# Designing a minibinder for a Geothrix outer membrane beta-barrel protein

The target is an outer membrane beta-barrel protein from Geothrix.

Target sequence: MMIRSTLRYLALGALLAGTSLVAQETQKTWTAGASLTSALDGLKEVTHNTTGFVVDFGYNGHLGNSTVPFRASLGYQYFPGSDHLGLKQSLTSFQVAGDIFIASPWTDLQFITGLSINKYKVKSEAAGLGSSTDNVKGPKFGARLGLEYRFTPAWSGQLLVQMTELGTDATRTTGINPSWVQAGVKFHF

Starting binder: DDDDDDWWSAESYRRLFENGFFNASSKHDRPVFAVFRAIIDKMLDDDDDDFDEIFIIIIRGIIVLRR

The two are predicted to dock like this:
Amino acid sequence: MMIRSTLRYLALGALLAGTSLVAQETQKTWTAGASLTSALDGLKEVTHNTTGFVVDFGYNGHLGNSTVPFRASLGYQYFPGSDHLGLKQSLTSFQVAGDIFIASPWTDLQFITGLSINKYKVKSEAAGLGSSTDNVKGPKFGARLGLEYRFTPAWSGQLLVQMTELGTDATRTTGINPSWVQAGVKFHF
Amino acid sequence: DDDDDDWWSAESYRRLFENGFFNASSKHDRPVFAVFRAIIDKMLDDDDDDFDEIFIIIIRGIIVLRR
């Protein structure tokens, strides 16, 4: 009786194949993106590592009844840790973000500003003691700033700075604000 | 007194998203925005902070959007 597991697998497969085809028929309102991250001080204090990644899916529209372009996105963010004094902490999150796009003086380049809601999970590994995973209580908020260049009708490059909050007992440190720079590509379909 | 540093309160973020984002007048976008609202509401719910529950909501939302 694996109906729930089978449904999850089928739904995920249909997303990867069927939703992409349907989205293409509706004139490239969707994006799928992948980015590499470079950690800033707030994130390095947790992971002691430089690099992570973000994958995301976005839906493009307009803000309210205006002509201001808007993207709602859902992201998965992973920041692997490195060993530091016998402890390795990796940070994982789901993110919902809303971005607006502001025209620039240069054709095909737009500025981005946005807000995010994040749900974090911390994995801690201690040498010789094993590992534990702690869900961080409560939502964590963030701000997004950057730019996106559309170099073809289907492809854009994005550079983004994100600043979020974490500040929980799961990291032993209150007030930690993970922040990073990310650069990546987005496929419009 | 209530001078906390929580200008990031969950209700403030929800109102910002609803007034600026989910209050869009486009009728063809409403199912997508409903899925995003459901994910945000789960993220804002302190009683259930499980990644698996958020993942389930995402999958349900995808099924709804396939209609």

Every structure and binding effect described here is computed, not measured.

## S9K/A24L

There is reason to expect that S9K/A24L makes binding neither stronger nor weaker. In the binder's first helix, K9 rests against target F141, which serine only grazed, while L24, in a loop, loses alanine's faint contact with target G64. The starting design remains the incumbent.

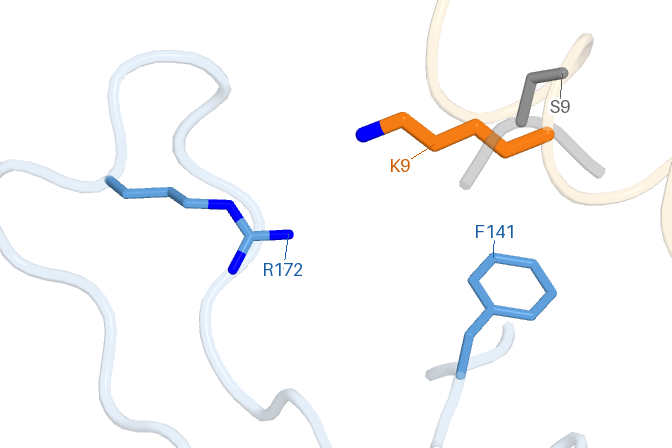
S9K beside target F141 and R172, with the old side chain gray, the new one orange and target residues blue. In every panel, a dashed line is a polar contact in that particular model; the text follows the consensus of the predictions, so the two can differ.

## S9M/D47P

Provided S9M/D47P is present, the binder's hold is predicted to tighten. Methionine lays a flexible, nonpolar chain on target F141. In the loop after the second helix, P47 meets target G138 and makes a backbone hydrogen bond to target K119, where aspartate had no steady contact. The pose also shifts, so neither swap can claim the credit. This variant becomes the incumbent.

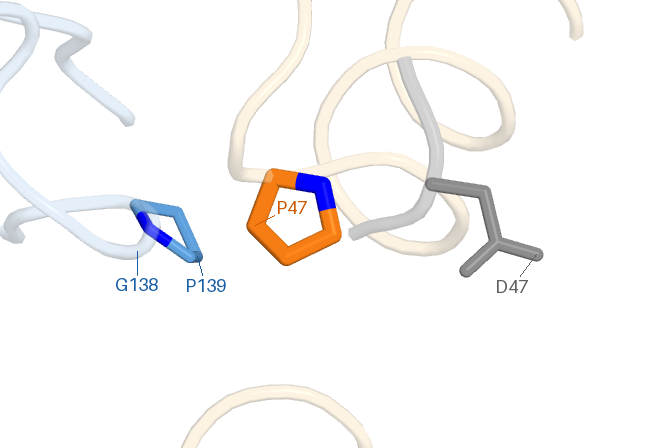
D47P near target G138 and P139, with the old binder laid onto the new pose.

## M9V/H28Y/P47N/D48E

The M9V/H28Y/P47N/D48E change seems to hurt in the model. V9 still reaches target F141, Y28 stays marginal, and E48 gains a backbone hydrogen bond to target N135. However, N47 loses proline's contacts, and the shifted pose pulls binder F17 off target L115, S116 and I117, a plausible cost.

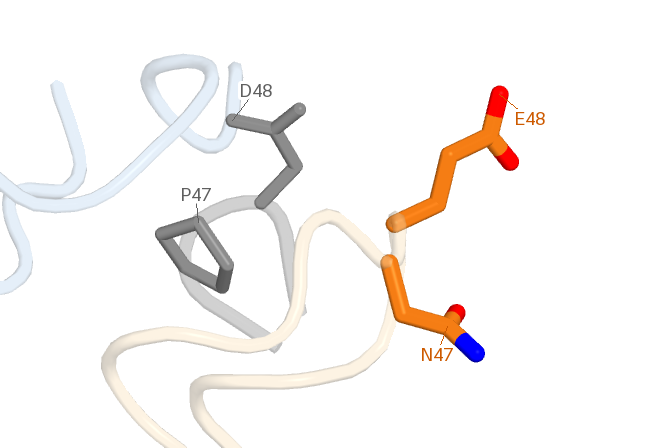
P47N/D48E, with the old binder laid onto the new pose and no target residue close enough to draw.

## Y13N/I54L

With Y13N/I54L in place, predicted binding is weaker than for the incumbent. Small, polar N13 hardly reaches target F141, which tyrosine lay against. In the third helix, L54 loses isoleucine's contact with target F94, and the pose shifts. Both swaps give up packing on aromatic rings, so either could be responsible.

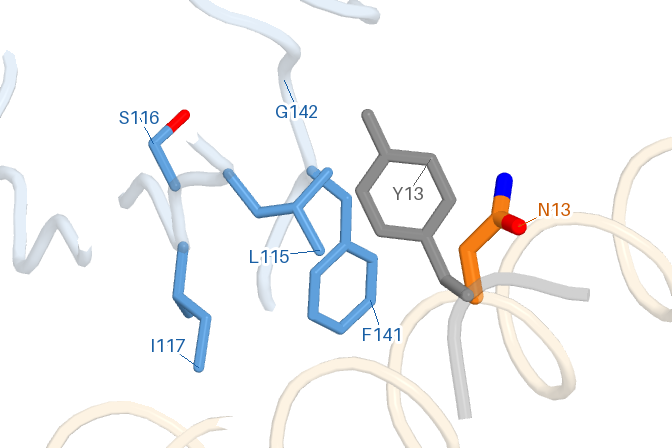
Y13N beside target L115, I117 and F141.

## F17R/S25L/D48E/I58A

There is reason to expect that F17R/S25L/D48E/I58A makes binding much weaker, and no reliable pose emerges. In the incumbent, F17 covers target L115 through I117, S25 hydrogen-bonds to target N65, and I58 sits on target L74 and F94. Placing a charge on a greasy patch while removing other contacts is probably too much.

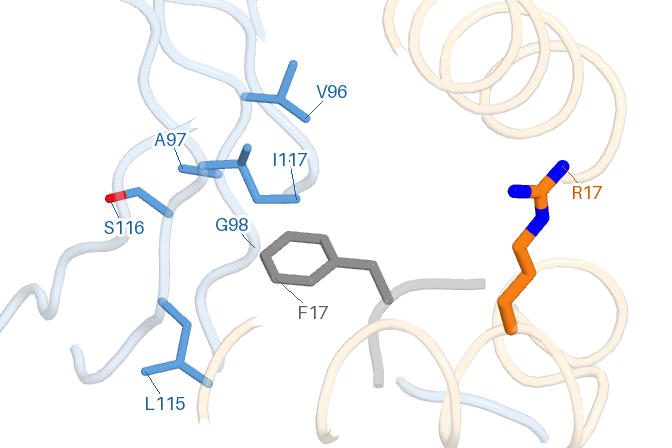
F17R near target V96, L115 and I117, with the variant laid onto the earlier pose.

## Y13F/I40V

Provided Y13F/I40V is present, the modelled hold loosens. F13 keeps target F141 and adds L115 and I117, while the shorter V40, in the second helix, keeps target V96 but loses I117. Binder F21 and F22 also shed contacts. Extra packing at one position need not improve the whole interface.

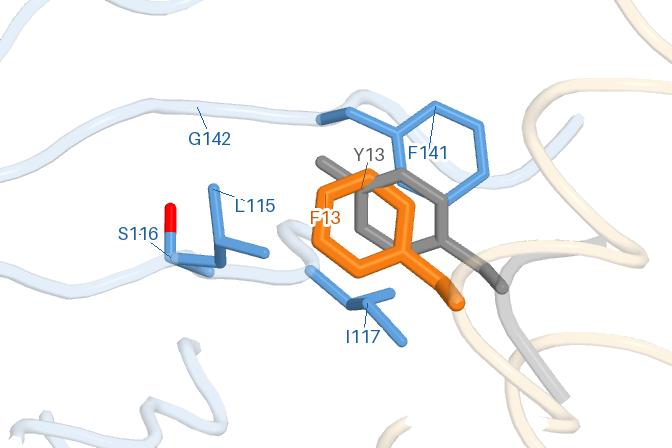
Y13F among target L115, I117 and F141.

## Y13N/F21W/F22Y/D29L

The Y13N/F21W/F22Y/D29L change seems to hurt badly, with no dependable pose predicted. The incumbent's F21 and F22 cover a nonpolar patch around target F70, which may not accept larger, more polar rings. The variant also removes the ring at binder position 13 and the side chain that hydrogen-bonds from position 29 to target Y59.

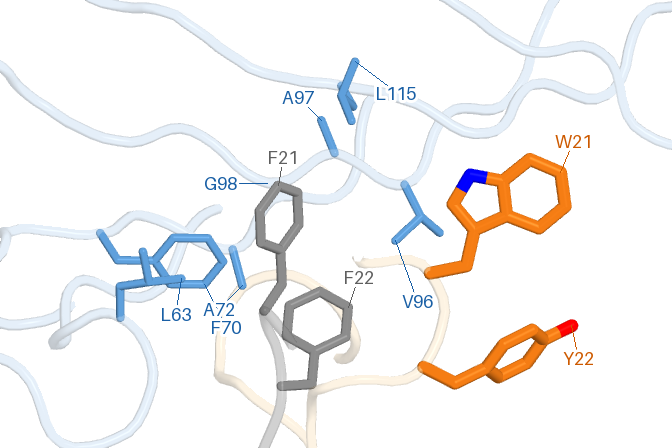
F21W/F22Y near target L63, F70 and A72, with the variant laid onto the earlier pose.

## Y13R/D49E

With Y13R/D49E in place, computed binding is weaker than for the incumbent. R13 keeps target F141 and adds a salt bridge to target E165. E49 leans on target K119 but lacks the earlier backbone hydrogen bond, and binder F51 loses target T92 and S93. The new charge pair apparently does not offset the losses.

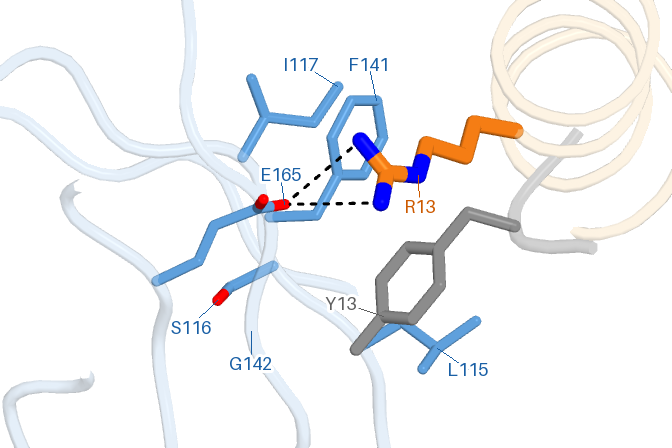
Y13R near target F141 and E165.

## M9I/F22Y/D49K/F51I

There is reason to expect that M9I/F22Y/D49K/F51I makes binding far weaker. I9 retains target F141, but Y22 leaves target F70, A72 and V96, perhaps because its hydroxyl suits them poorly. K49 only brushes the like-charged target K119. In the third helix, I51 covers less than phenylalanine did, giving up target Y76, T92 and S93.

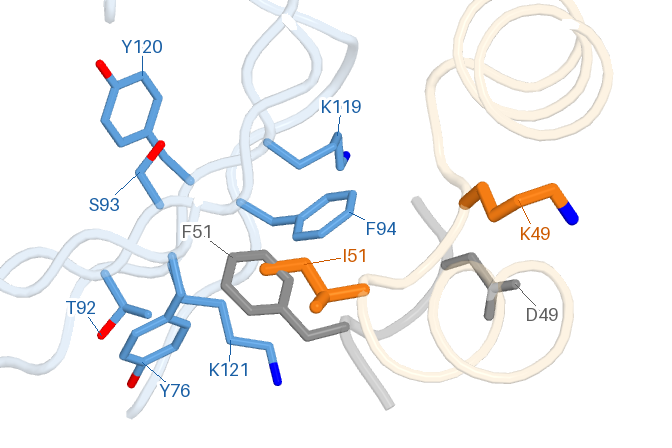
F51I/D49K near target Y76, F94, K119 and K121.

## H28M/F51V

Provided H28M/F51V is present, the hold is predicted to loosen sharply, and the model finds no trustworthy pose. H28 merely skimmed target Y59, whereas F51 spanned target Y76, F94 and the long side chains of K119 and K121. Valine's small size is the likelier problem, although this variant does not isolate it.

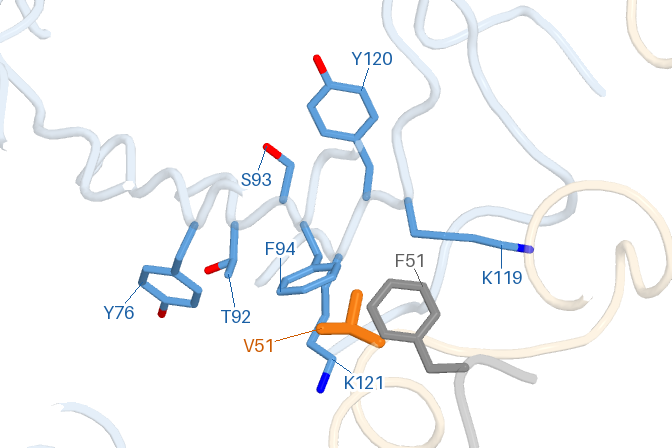
F51V near target Y76, F94, K119 and K121.

## D3Y/F17V/F21Y/V32P

The D3Y/F17V/F21Y/V32P change seems to hurt severely, leaving the predicted pose uncertain. It removes a salt bridge to target K137 and alters both phenylalanines that lie on target L115. Proline may also distort the second helix, where V32 meets target W30 and Y59.

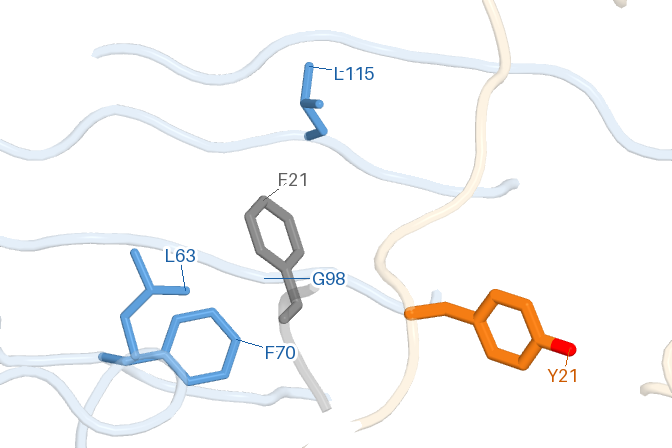
F21Y near target L63, F70, G98 and L115, with the variant laid onto the earlier pose.

## F21Y/L44N

With F21Y/L44N in place, modelled binding is far weaker than for the incumbent, with no convincing pose. F21 sat among target L63, F70, G98 and L115, and L44 lay on target P139. Both swaps bring polar groups to nonpolar contacts, where they would probably shed water without finding good hydrogen-bond partners.

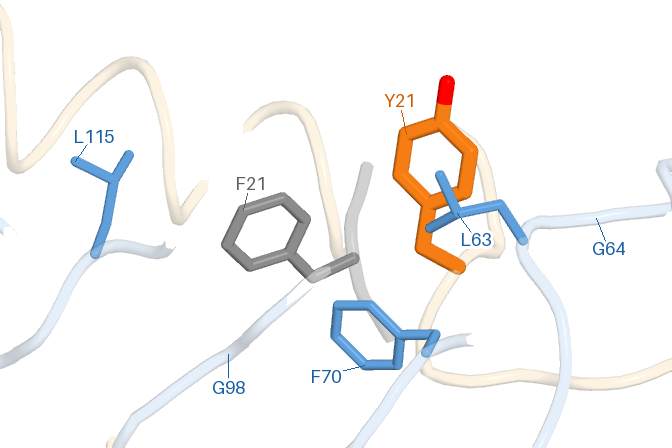
F21Y among target L63, F70, G98 and L115.

## Y13T/F22E/S25K/I40V

There is reason to expect that Y13T/F22E/S25K/I40V makes binding weaker. T13 trades target F141 for I117, charged E22 leaves the target F70 patch, K25 loses the hydrogen bond to target N65, and V40 loses target I117. The pose shifts and binder F17 is displaced, so the cost cannot be assigned to one swap.

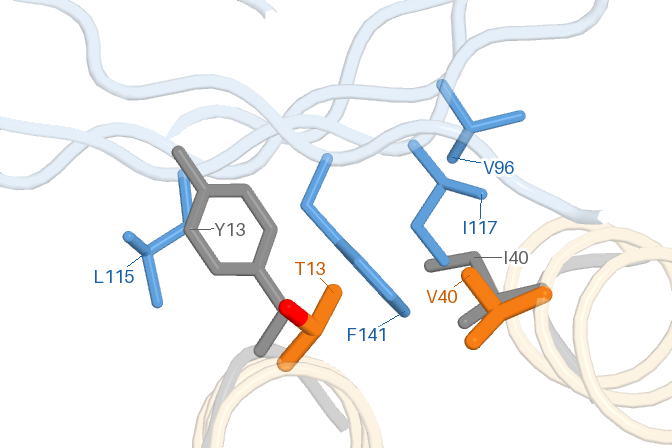
Y13T/I40V near target V96, I117 and F141, with the old binder laid onto the new pose.

## D1S/D6A/L16I/R66A

Provided D1S/D6A/L16I/R66A is present, the predicted hold tightens. I16 rests on target L115 as leucine did, A6 just reaches target F141, and positions 1 and 66 make no steady contact. These contacts explain little, though binder Y13 now hydrogen-bonds to the backbone of target G142. This variant becomes the incumbent.

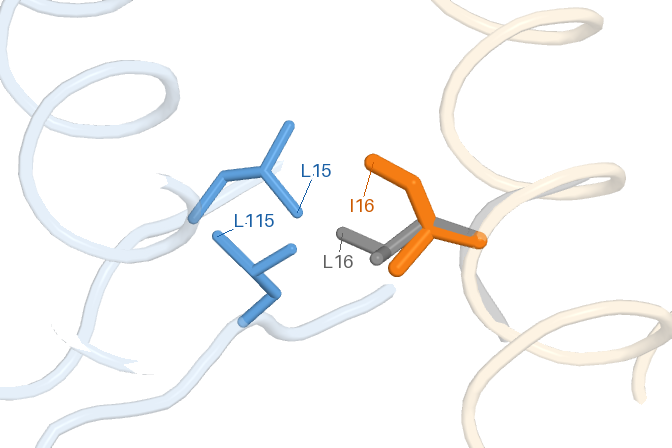
L16I near target L15 and L115, with the old binder laid onto the new pose.

## I40V/F55M

The I40V/F55M change seems to do nothing appreciable to predicted binding. Here V40 keeps both target V96 and I117, and M55 takes over phenylalanine's contact with target F94. Both replacements are nonpolar and preserve their partners, which may explain the tolerance. The incumbent stands.

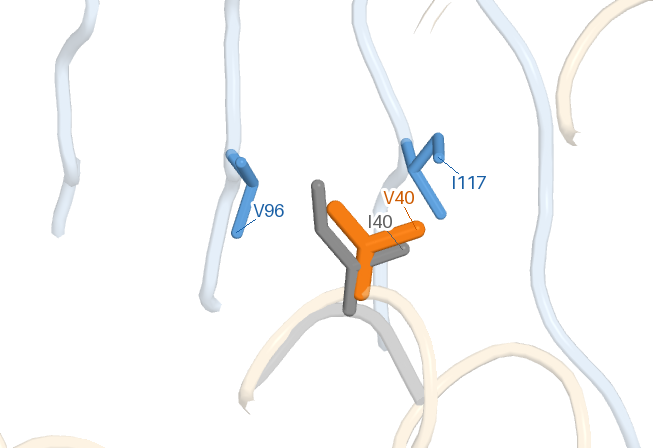
I40V beside target V96 and I117.

## F17Y/G20Q/F55M

With F17Y/G20Q/F55M in place, computed binding is much weaker than for the incumbent. Y17 exchanges phenylalanine's packing for hydrogen bonds to the backbone of target G98 and L115, and Q20 presses on target L63, which glycine scarcely met. Binder F22 loses target F70 and A72, and M55 leaves target F94. Since F55M was tolerated before, the other two swaps are the stronger suspects.

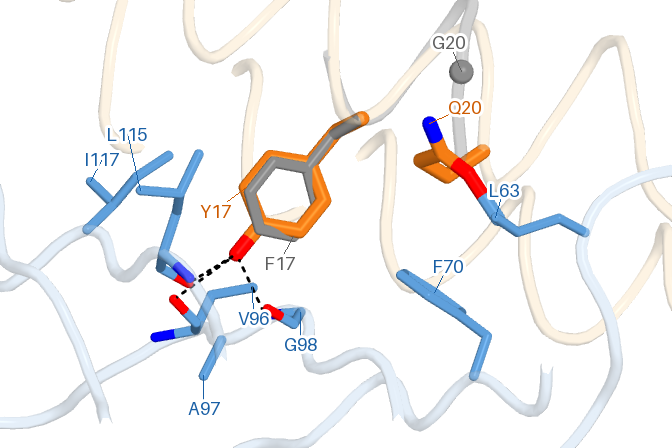
F17Y/G20Q near target L63, G98 and L115, with the old binder laid onto the new pose.

## D5R/I40V/D49I

There is reason to expect that D5R/I40V/D49I makes binding stronger. Position 5 still has no steady contact, and V40 keeps isoleucine's partners. I49 gives up a salt bridge to target K119 but lies along that lysine and makes backbone hydrogen bonds to it and to target N135. Binder D50 also regains a salt bridge to target K121. The loop's improved fit is a plausible cause, though not an isolated one. This variant becomes the incumbent.

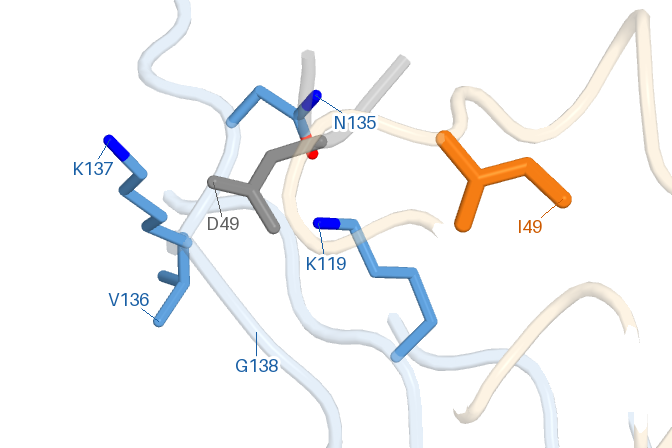
D49I beside target K119 and N135.

## M9L/I39F

Provided M9L/I39F is present, the hold is expected to loosen. F39 adds target F94 to isoleucine's contacts with L74 and V96, but L9 loses target F141. Binder M43 also loses target F94, and P47 its hydrogen bond to target K119, suggesting that the larger ring may crowd its neighbors.

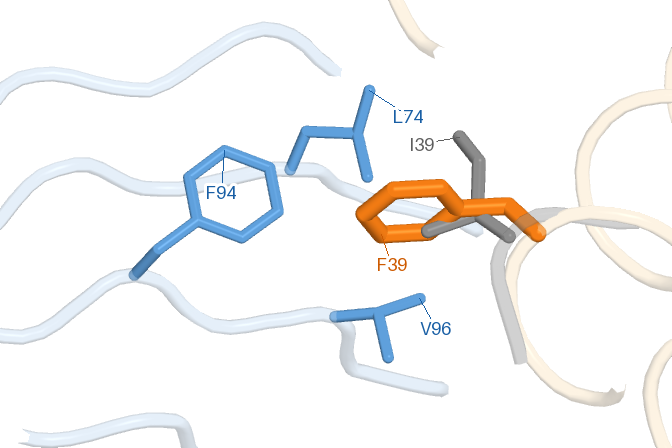
I39F among target L74, F94 and V96.

## What this target wants from a binder

The best design carries forward S9M/D47P, D1S/D6A/L16I/R66A and D5R/I40V/D49I. It is predicted to bind far better than the start, with a confidently modelled interface.

Final binder: SDDDRAWWMAESYRRIFENGFFNASSKHDRPVFAVFRAIVDKMLDDPDIDFDEIFIIIIRGIIVLAR

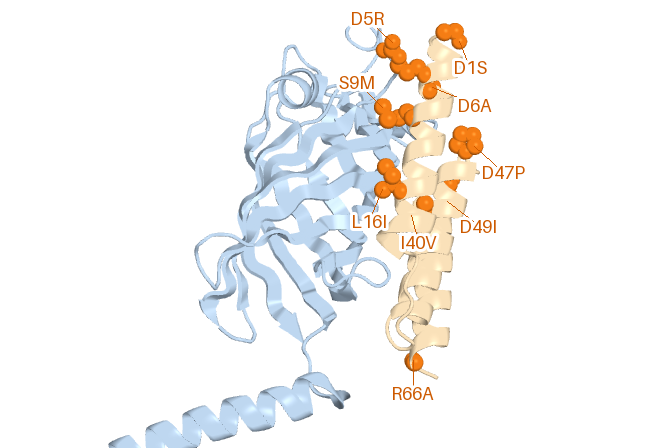
The final complex, with the target pale blue, the binder pale orange and side chains that differ from the start as orange spheres.

The predictions favor broad nonpolar coverage of the barrel's strands. Phenylalanines at binder positions 17, 21 and 22 cover target F70, A72, V96, L115 and I117, while binder F51 spans target Y76, F94, K119 and K121. Binder M9 and Y13 lie on target F141, with Y13 also hydrogen-bonding to the target backbone. Every variant replacing one of these five aromatic residues fares worse, although each carries other swaps too.

The second and third helices supply further nonpolar side chains, including F36, I39, M43, L44, I54 and I58, and position 40 accepts isoleucine or valine. In the loop between them, the favored P47 and I49 combine packing with backbone hydrogen bonds around target K119. Polar side chains suit specific partners: binder S25 with target N65, D29 with target Y59, and D50 with target K121.

The predictions argue against shrinking the key rings, adding hydroxyls or charges to the phenylalanine cluster, and accepting a new contact that displaces established packing.